# Shaping a minibinder against a calcineurin-like phosphoesterase

Let us begin with a phenylalanine, whose aromatic ring followed a proline on one of the target's loops, in a site mixing hydrophobic and charged side chains. The target was a calcineurin-like phosphoesterase domain-containing protein from Alphaproteobacteria, and its partner was an 85-residue minibinder.

The target sequence: MRLLHITDIHFGCENVAALEAATVMALDDPPDLIVVTGDITLDGRPQEFEAAANWLARLPQPCICTPGNHDTPYLNIPLRAFIPFRRYRRWIGPTEQAFDLPQMRLRAINTARGGQPRLDWSKGSINLADADRAAAELADGPSEALRIIACHHPLIDTIGAPVSGGVNRGHFAAERLAAQGVDLILTGHVHNPFADPLPFGDEKTYAVGAGTLSKRLRGVPASFNTITVEAECVHVVAMGWSGSHFEPYRTWQLPRRART

The starting binder: MTARVILMNANGRAALAIFTRDNSFVFPLDADLTRRDEFVIPLADAERLVSLRRRGRDPRARRAFYRLLERLARRNGATGLRVRR

Backbone model:
């Protein structure tokens, strides 16, 4: 079983050559699922959402999206404050989604917000009850199925991250998800690929971030992740953009939890 | 007020996670770790660890960070930490 994990395209400042190459790779060797973990637009403009929708229409199905903080109307404060996801819903789809296969189950949770009682509206938020409900739904399936949460913002700061991302009190949600047997938490936001165990429970819940396919690089090449799911291991490869093609940039072997 | 500390291996490398009420901080360590340890420290000590780590290019701050971390680990029975020189 194979997934593509794509994020932070930022239509409006996308890396056109890299995005086209990734699209061709997906069409030539279709994965079992494509997951887009937010910030598909740069400023949440209608034109950017239209480009994003046209791009999504080219992809092999199934494809799951969740919004990021840039998928709100960044340049229209009243719209961002009061109806932050109207454009997203019109052009892209639901802000939260579910997807189930015999070998894996996924719940997408919206961590993005519009107006917030703080200066940095780019930070995420998560309702702990929503996290618990998603984890319970994932657990109510085949025991061998991989259990995936997808959201835009990492729930704890990533190891050695150069920028503050994250979700205030997100470590409470992360600990609850780990305790309930979630296997992967797929995110974007930080523009730097990583795959690390959460420091909770059996340490077999992994935070997995994809890089950006925009021009907004954070000291690493543009990238997306390939995720290969096997019986005992999850293989994550960050495919890095060389300037002309994708090649493996970082690789992780993530042992799956034992079922005892 | 206190902070929760976890010492763990992540992808074959030792890491330090610090959780305050609102925030998480996760740092790679230049250390070997033979077991996972979890303990609670005063918030002031957590803030000092974070402050020293943010000045990580300063060798004096780096040494002070590891000295403080080792002292806190010993006080809390976290015996698996071996800082590399």
């Amino acid at each position: 079983m194979r997934l593509l994990h794509i994020t932070d395209i930022h239509f409006g400042c996308e890396n056109v050559a890299a995005l086209e190459a990734a699209t061709v790779m997906a069409l030539d060797d279709p994965p079992d699922l494509i997951v887009v973990t937010g910030d598909i637009t740069l400023d949440g403009r209608p034109q950017e959402f239209e480009a994003a929708a046209n791009w999504l229409a080219r992809l092999p199905q199934p494809c799951i999206c969740t919004p990021g903080n840039h998928d709100t109307p960044y340049l229209n404060i009243p719209l961002r404050a009061f109806i932050p996801f109207r454009r997203y819903r019109r052009w892209i789809g639901p802000t939260e989604q579910a997807f189930d296969l015999p070998q894996m189950r996924l719940r997408a949770i919206n961590t993005a917000r519009g107006g917030q009682p703080r200066l940095d509206w780019s930070k995420g938020s998560i309702n702990l009850a929503d996290a618990d409900r998603a984890a319970a739904e994932l657990a109510d399936g085949p025991s061998e199925a991989l259990r995936i949460i997808a959201c835009h913002h990492p729930l704890i700061d990533t190891i050695g991250a150069p920028v503050s991302g994250g979700v205030n009190r997100g470590h409470f949600a992360a600990e609850r998800l780990a305790a309930q047997g979630v296997d992967l938490i797929l995110t974007g936001h930080v523009h730097n690929p990583f795959a690390d165990p959460l420091p909770f429970g059996d340490e077999k819940t992994y935070a997995v971030g994809a890089g950006t396919l925009s021009k907004r690089l954070r000291g690493v090449p543009a990238s997306f992740n390939t995720i290969t799911v096997e019986a005992e291991c999850v293989h994550v490869v960050a495919m890095g953009w060389s300037g002309s093609h994708f090649e493996p940039y970082r690789t992780w072997q993530l042992p799956r939890r034992a079922r005892t | 007020m206190t902070a929760r500390v976890i010492l763990m291996n992540a992808n074959g490398r030792a890491a330090l996670a610090i959780f305050t009420r609102d925030n998480s901080f996760v740092f790679p360590l230049d250390a070997d770790l033979t077991r996972r340890d979890e303990f609670v420290i005063p918030l002031a000590d957590a803030e000092r660890l974070v402050s020293l780590r943010r000045r990580g290019r300063d060798p004096r701050a780096r040494r002070a960070f590891y000295r403080l971390l080792e002292r806190l680990a010993r006080r809390n029975g976290a015996t698996g930490l071996r800082v590399r020189r």

All structures and binding effects here came from computation, and none from measurement. Each design made one replacement in the best binder so far, which we will call the reference.

## 1. Arg4→Phe

If Arg4→Phe was introduced into the binder, predicted binding became far weaker. Arg4, on the binder's first strand, had formed a salt bridge with Glu175 on a target helix. Phenylalanine could not be placed with confidence, so losing the charge pair was a plausible cause, but only an inference. Arginine stayed.

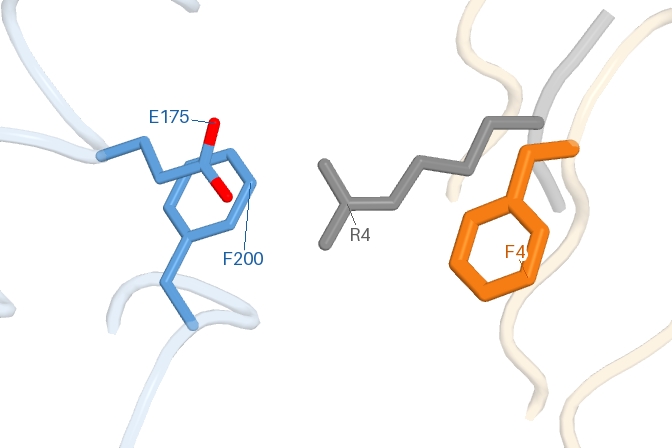
Arg4→Phe near target Glu175 and Phe200, with the old side chain gray, the new one orange and the target's residues blue. Here and below, any dashes link polar atoms that lie close in one sampled model; the description keeps to bonds found in a majority of the models.

## 2. Arg36→Thr

For Arg36→Thr, the model reported severely impaired binding. From a binder loop, arginine had reached the target's Pro199 backbone with a hydrogen bond and Glu203 with a salt bridge. Threonine only grazed Glu203, apparently too short and lacking the charge to do that job. We kept the reference.

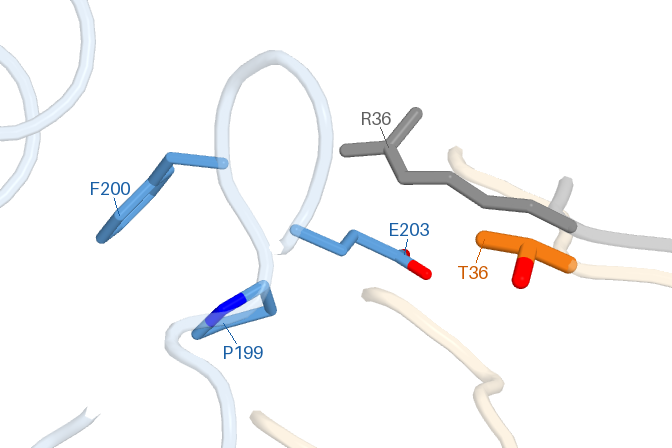
Arg36→Thr with target Pro199, Phe200 and Glu203.

## 3. Asn11→Glu

Asn11→Glu gave what was likely a poorer binder than the reference. This loop asparagine had hydrogen-bonded to the target's Asp196 and the backbone of Ala195. Glutamate found a hydrogen bond to target Trp252 instead, but brought a negative charge close to Asp196. Repulsion and the lost bonds probably outweighed the gain, and asparagine remained.

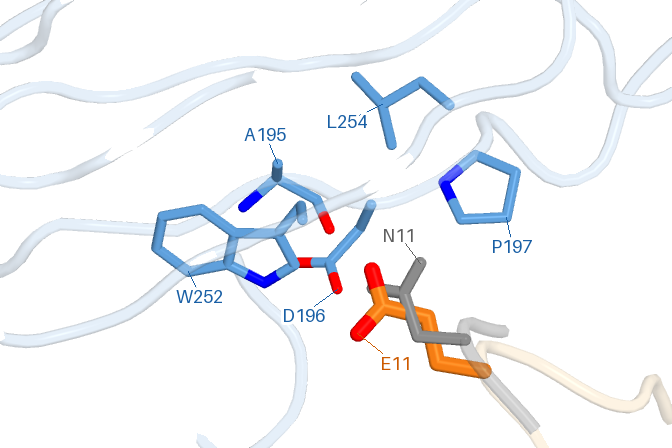
Asn11→Glu among target Ala195, Asp196 and Trp252.

## 4. Ile6→Leu

With Ile6→Leu in the first strand, predicted binding weakened sharply. Isoleucine had rested against the target's Pro199 and Phe200, the ring we began with. Leucine yielded no reliable arrangement, leaving no contacts to explain the drop. The two differ only in where they branch, so shape or isoleucine's preference for strands may have mattered. Ile6 was retained.

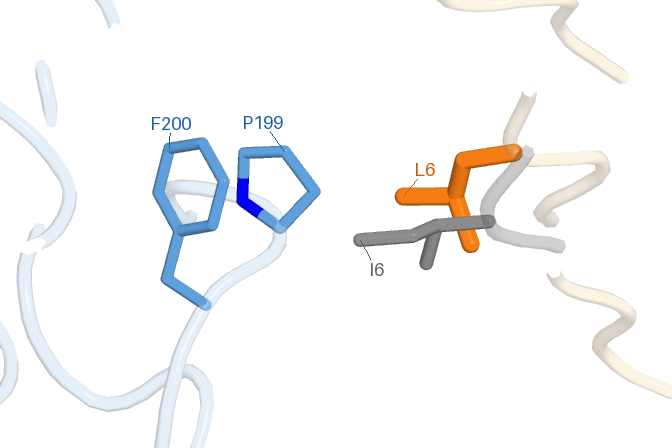
Ile6→Leu beside target Pro199 and Phe200.

## 5. Val26→Ile

The model's verdict on Val26→Ile was greatly impaired binding. On the binder's third strand, valine had leaned on target Ile159 and made a backbone-to-backbone hydrogen bond with Gly160. Isoleucine touched both Ile156 and Ile159, but that bond disappeared, and binder Ile6 lost contact with Phe200. The extra bulk perhaps nudged the binder out of position. The reference stood.

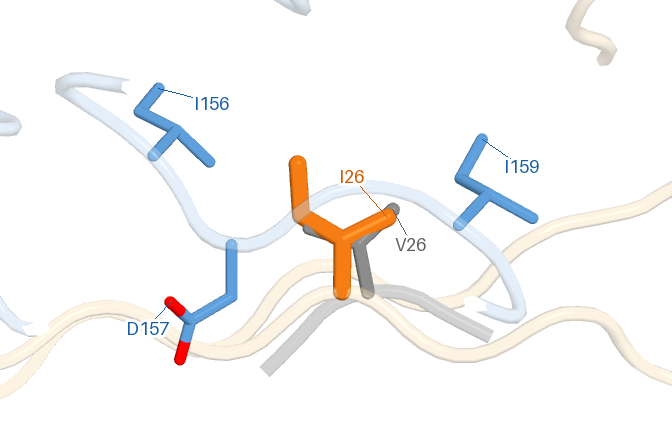
Val26→Ile with target Ile156, Asp157 and Ile159.

## 6. Asp22→Asn

Asp22→Asn left the binder likely on par with the reference. This loop aspartate had held target Arg169 through a salt bridge and a hydrogen bond between their backbones. Asparagine kept the backbone bond and lay against the arginine, which suggested that the charge was dispensable here. With no clear gain, aspartate stayed.

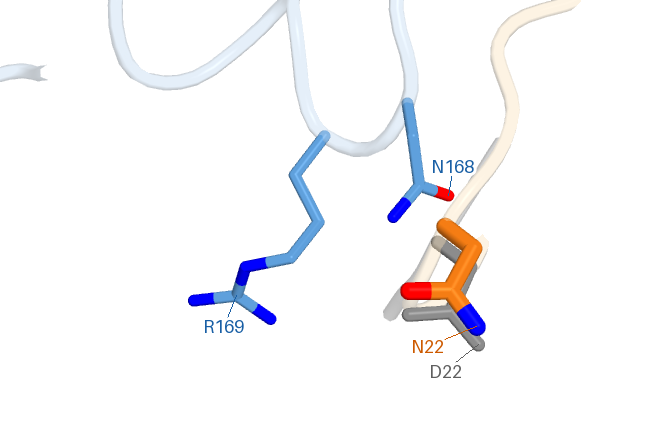
Asp22→Asn next to target Asn168 and Arg169.

## 7. Val26→Ser

If Val26→Ser was introduced, predicted binding improved. Serine gave up valine's bond with target Gly160 but still touched Ile159. It also settled against Asp157, hydrogen-bonding to that residue's backbone and engaging it through its own backbone as well. Elsewhere, binder Phe19 met Ile156, and binder Asn23 gained a hydrogen bond to Lys123.

A small polar side chain seemed to suit the exposed backbone of this target loop. Ser26 entered the reference.

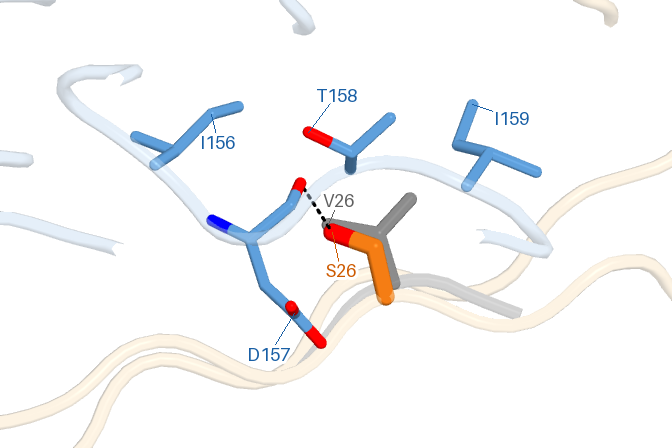
Val26→Ser alongside target Ile156, Asp157 and Ile159.

## 8. Ser24→Asn

For Ser24→Asn, also on the third strand, the model returned much weaker binding. Like serine, asparagine touched target Ile156 and hydrogen-bonded to the Asp157 backbone, so the local contacts explained little.

Farther away, binder Ala17 gained contact with Pro199, but Asn23 lost its bond to Lys123, and the Ser26 backbone lost its bond to Asp157. The larger residue may have disturbed its neighbours. We kept Ser24.

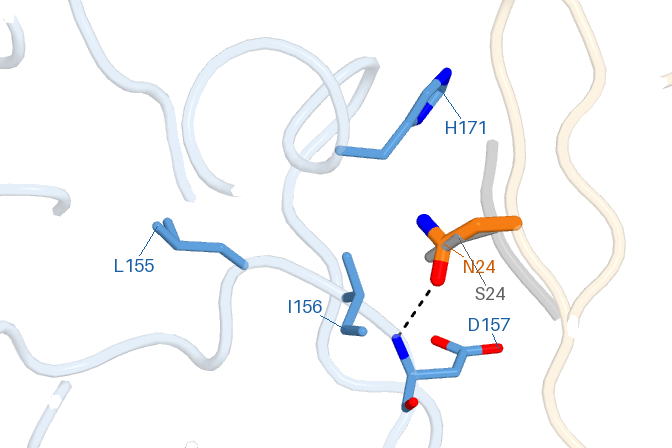
Ser24→Asn near target Ile156, Asp157 and His171.

## 9. Ser26→Ala

Ser26→Ala likely made a poorer binder than the reference. Alanine still touched target Asp157 and Ile159, but the hydrogen bonding to Asp157 vanished, as did the link from binder Asn23 to Lys123. Since alanine is serine without its hydroxyl, smallness alone did not seem to account for serine's advantage. Serine stayed.

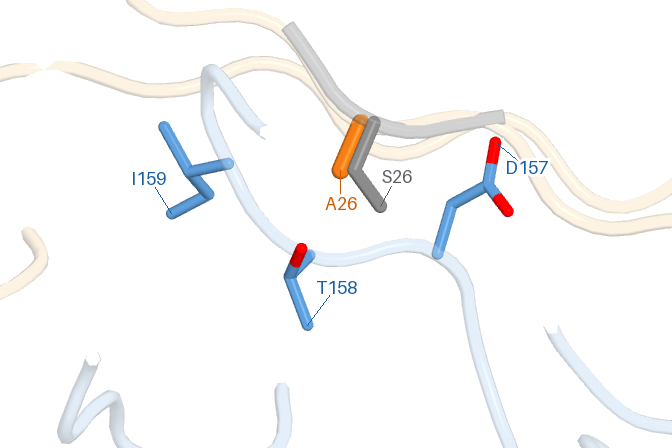
Ser26→Ala with target Asp157, Thr158 and Ile159.

## 10. Arg21→Glu

Once Arg21→Glu was introduced, binding was predicted to strengthen. The binder's loop arginine had stood close to target Arg169, positive beside positive. Glutamate formed a salt bridge there, so the benefit probably came from turning repulsion into attraction. Glu21 joined Ser26 in the reference.

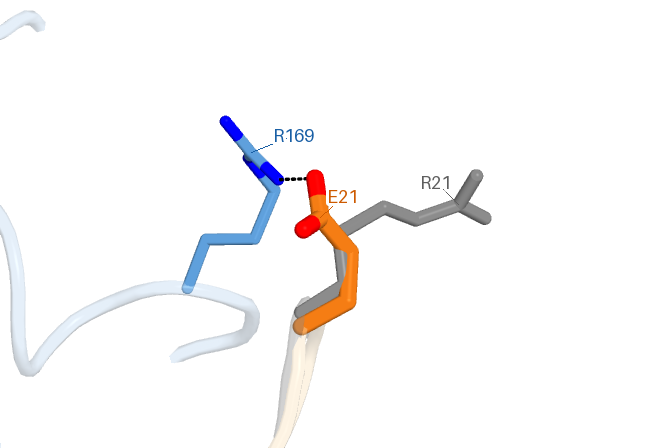
Arg21→Glu facing target Arg169.

## 11. Arg36→Asn

The model's answer for Arg36→Asn was heavily impaired binding. Asparagine managed a hydrogen bond to target Glu203, but lacked arginine's salt bridge and its bond to the Pro199 backbone. As with threonine, a shorter neutral side chain seemed unable to stand in for a long positive one. Arg36 remained.

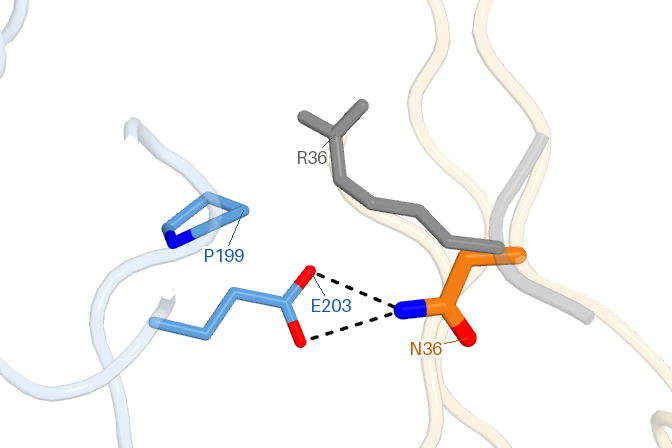
Arg36→Asn with target Pro199 and Glu203.

## 12. Ala10→Gly

Ala10→Gly gave what was likely a far poorer binder than the reference. On the first strand, alanine's methyl group had sat against target Pro197, which glycine hardly reached. Binder Asp22 also lost some close contact with Arg169. Glycine may have both left a gap and loosened the strand, and we kept alanine.

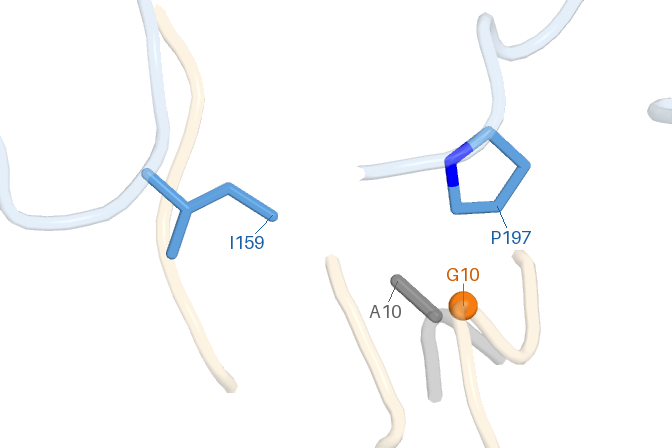
Ala10→Gly near target Ile159 and Pro197.

## 13. Pro28→Ala

If Pro28→Ala was introduced on the third strand, predicted binding weakened. In the reference, the proline ring had nestled against target Ile159 and Gly160, whereas alanine merely brushed Ile159. Less nonpolar contact, and perhaps less rigidity, would account for the decline. Proline stayed.

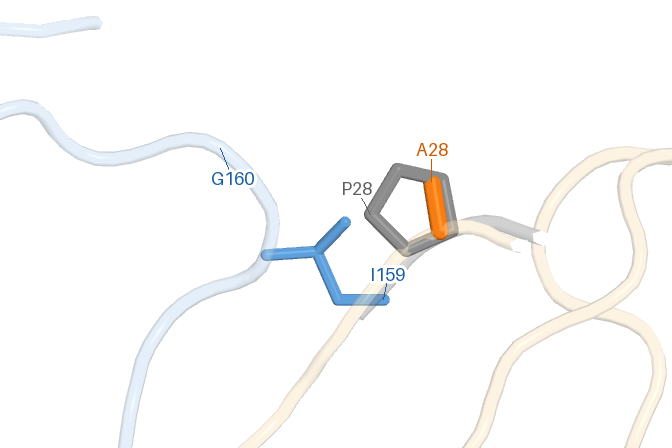
Pro28→Ala beside target Ile159 and Gly160.

## 14. Met8→Tyr

For Met8→Tyr, the model reported improved binding. From the first strand, methionine had lain across target Pro197, Leu198, Pro199 and Glu203. Tyrosine preserved all of this and added a hydrogen bond to the Pro197 backbone, although binder Arg4 lost a contact with Phe200. Aromatic rings often sit well against prolines, and that fit, with the new bond, may explain the gain. Tyr8 was carried forward.

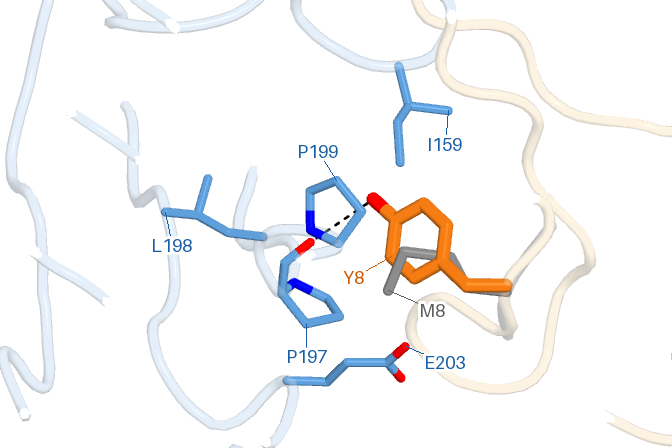
Met8→Tyr against target Pro197, Leu198, Pro199 and Glu203.

## What this target asked of a binder

The best design combined Val26→Ser, Arg21→Glu and Met8→Tyr. It was predicted to bind far better than the starting binder, with a confidently modelled interface.

Its sequence: MTARVILYNANGRAALAIFTEDNSFSFPLDADLTRRDEFVIPLADAERLVSLRRRGRDPRARRAFYRLLERLARRNGATGLRVRR

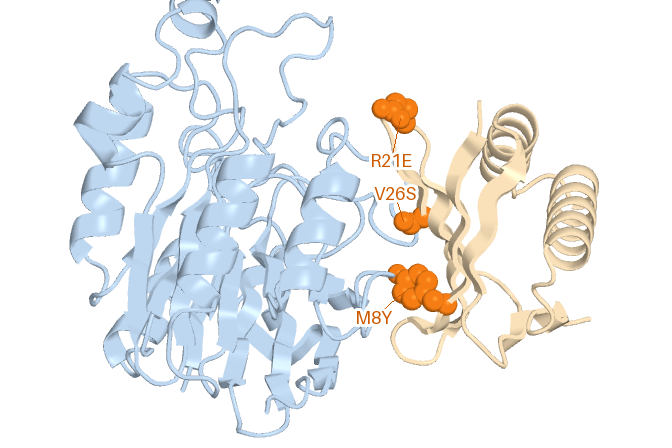
The final complex, with the target pale blue, the binder pale orange and the side chains that differ from the start as orange spheres.

Against the target's stretch from Pro197 to Phe200, the predictions favored closely fitted side chains: isoleucine at binder position 6, tyrosine at 8 and alanine at 10. Binder Phe19 also touched this stretch, along with Ile156 and His171, and the Thr20 backbone bonded to His171, though neither position was varied.

Along the target loop from Ile156 to Gly160, they favored small hydrogen-bonding serines at binder positions 24 and 26, with proline at 28. Among the charged groups, they favored arginines at binder positions 4 and 36 for target Glu175 and Glu203, glutamate at 21 for Arg169, and neutral asparagine at 11 beside Asp196. Position 22 accepted aspartate or asparagine, both keeping the backbone bond to Arg169.

The things to avoid, by these predictions, were like charges beside target Asp196 or Arg169, neutral substitutes for binder Arg4 or Arg36, extra bulk at positions 24 and 26, and trimming at 10, 26 or 28. Even leucine for isoleucine at position 6 was disfavored, so similar chemistry was no guarantee of a similar fit.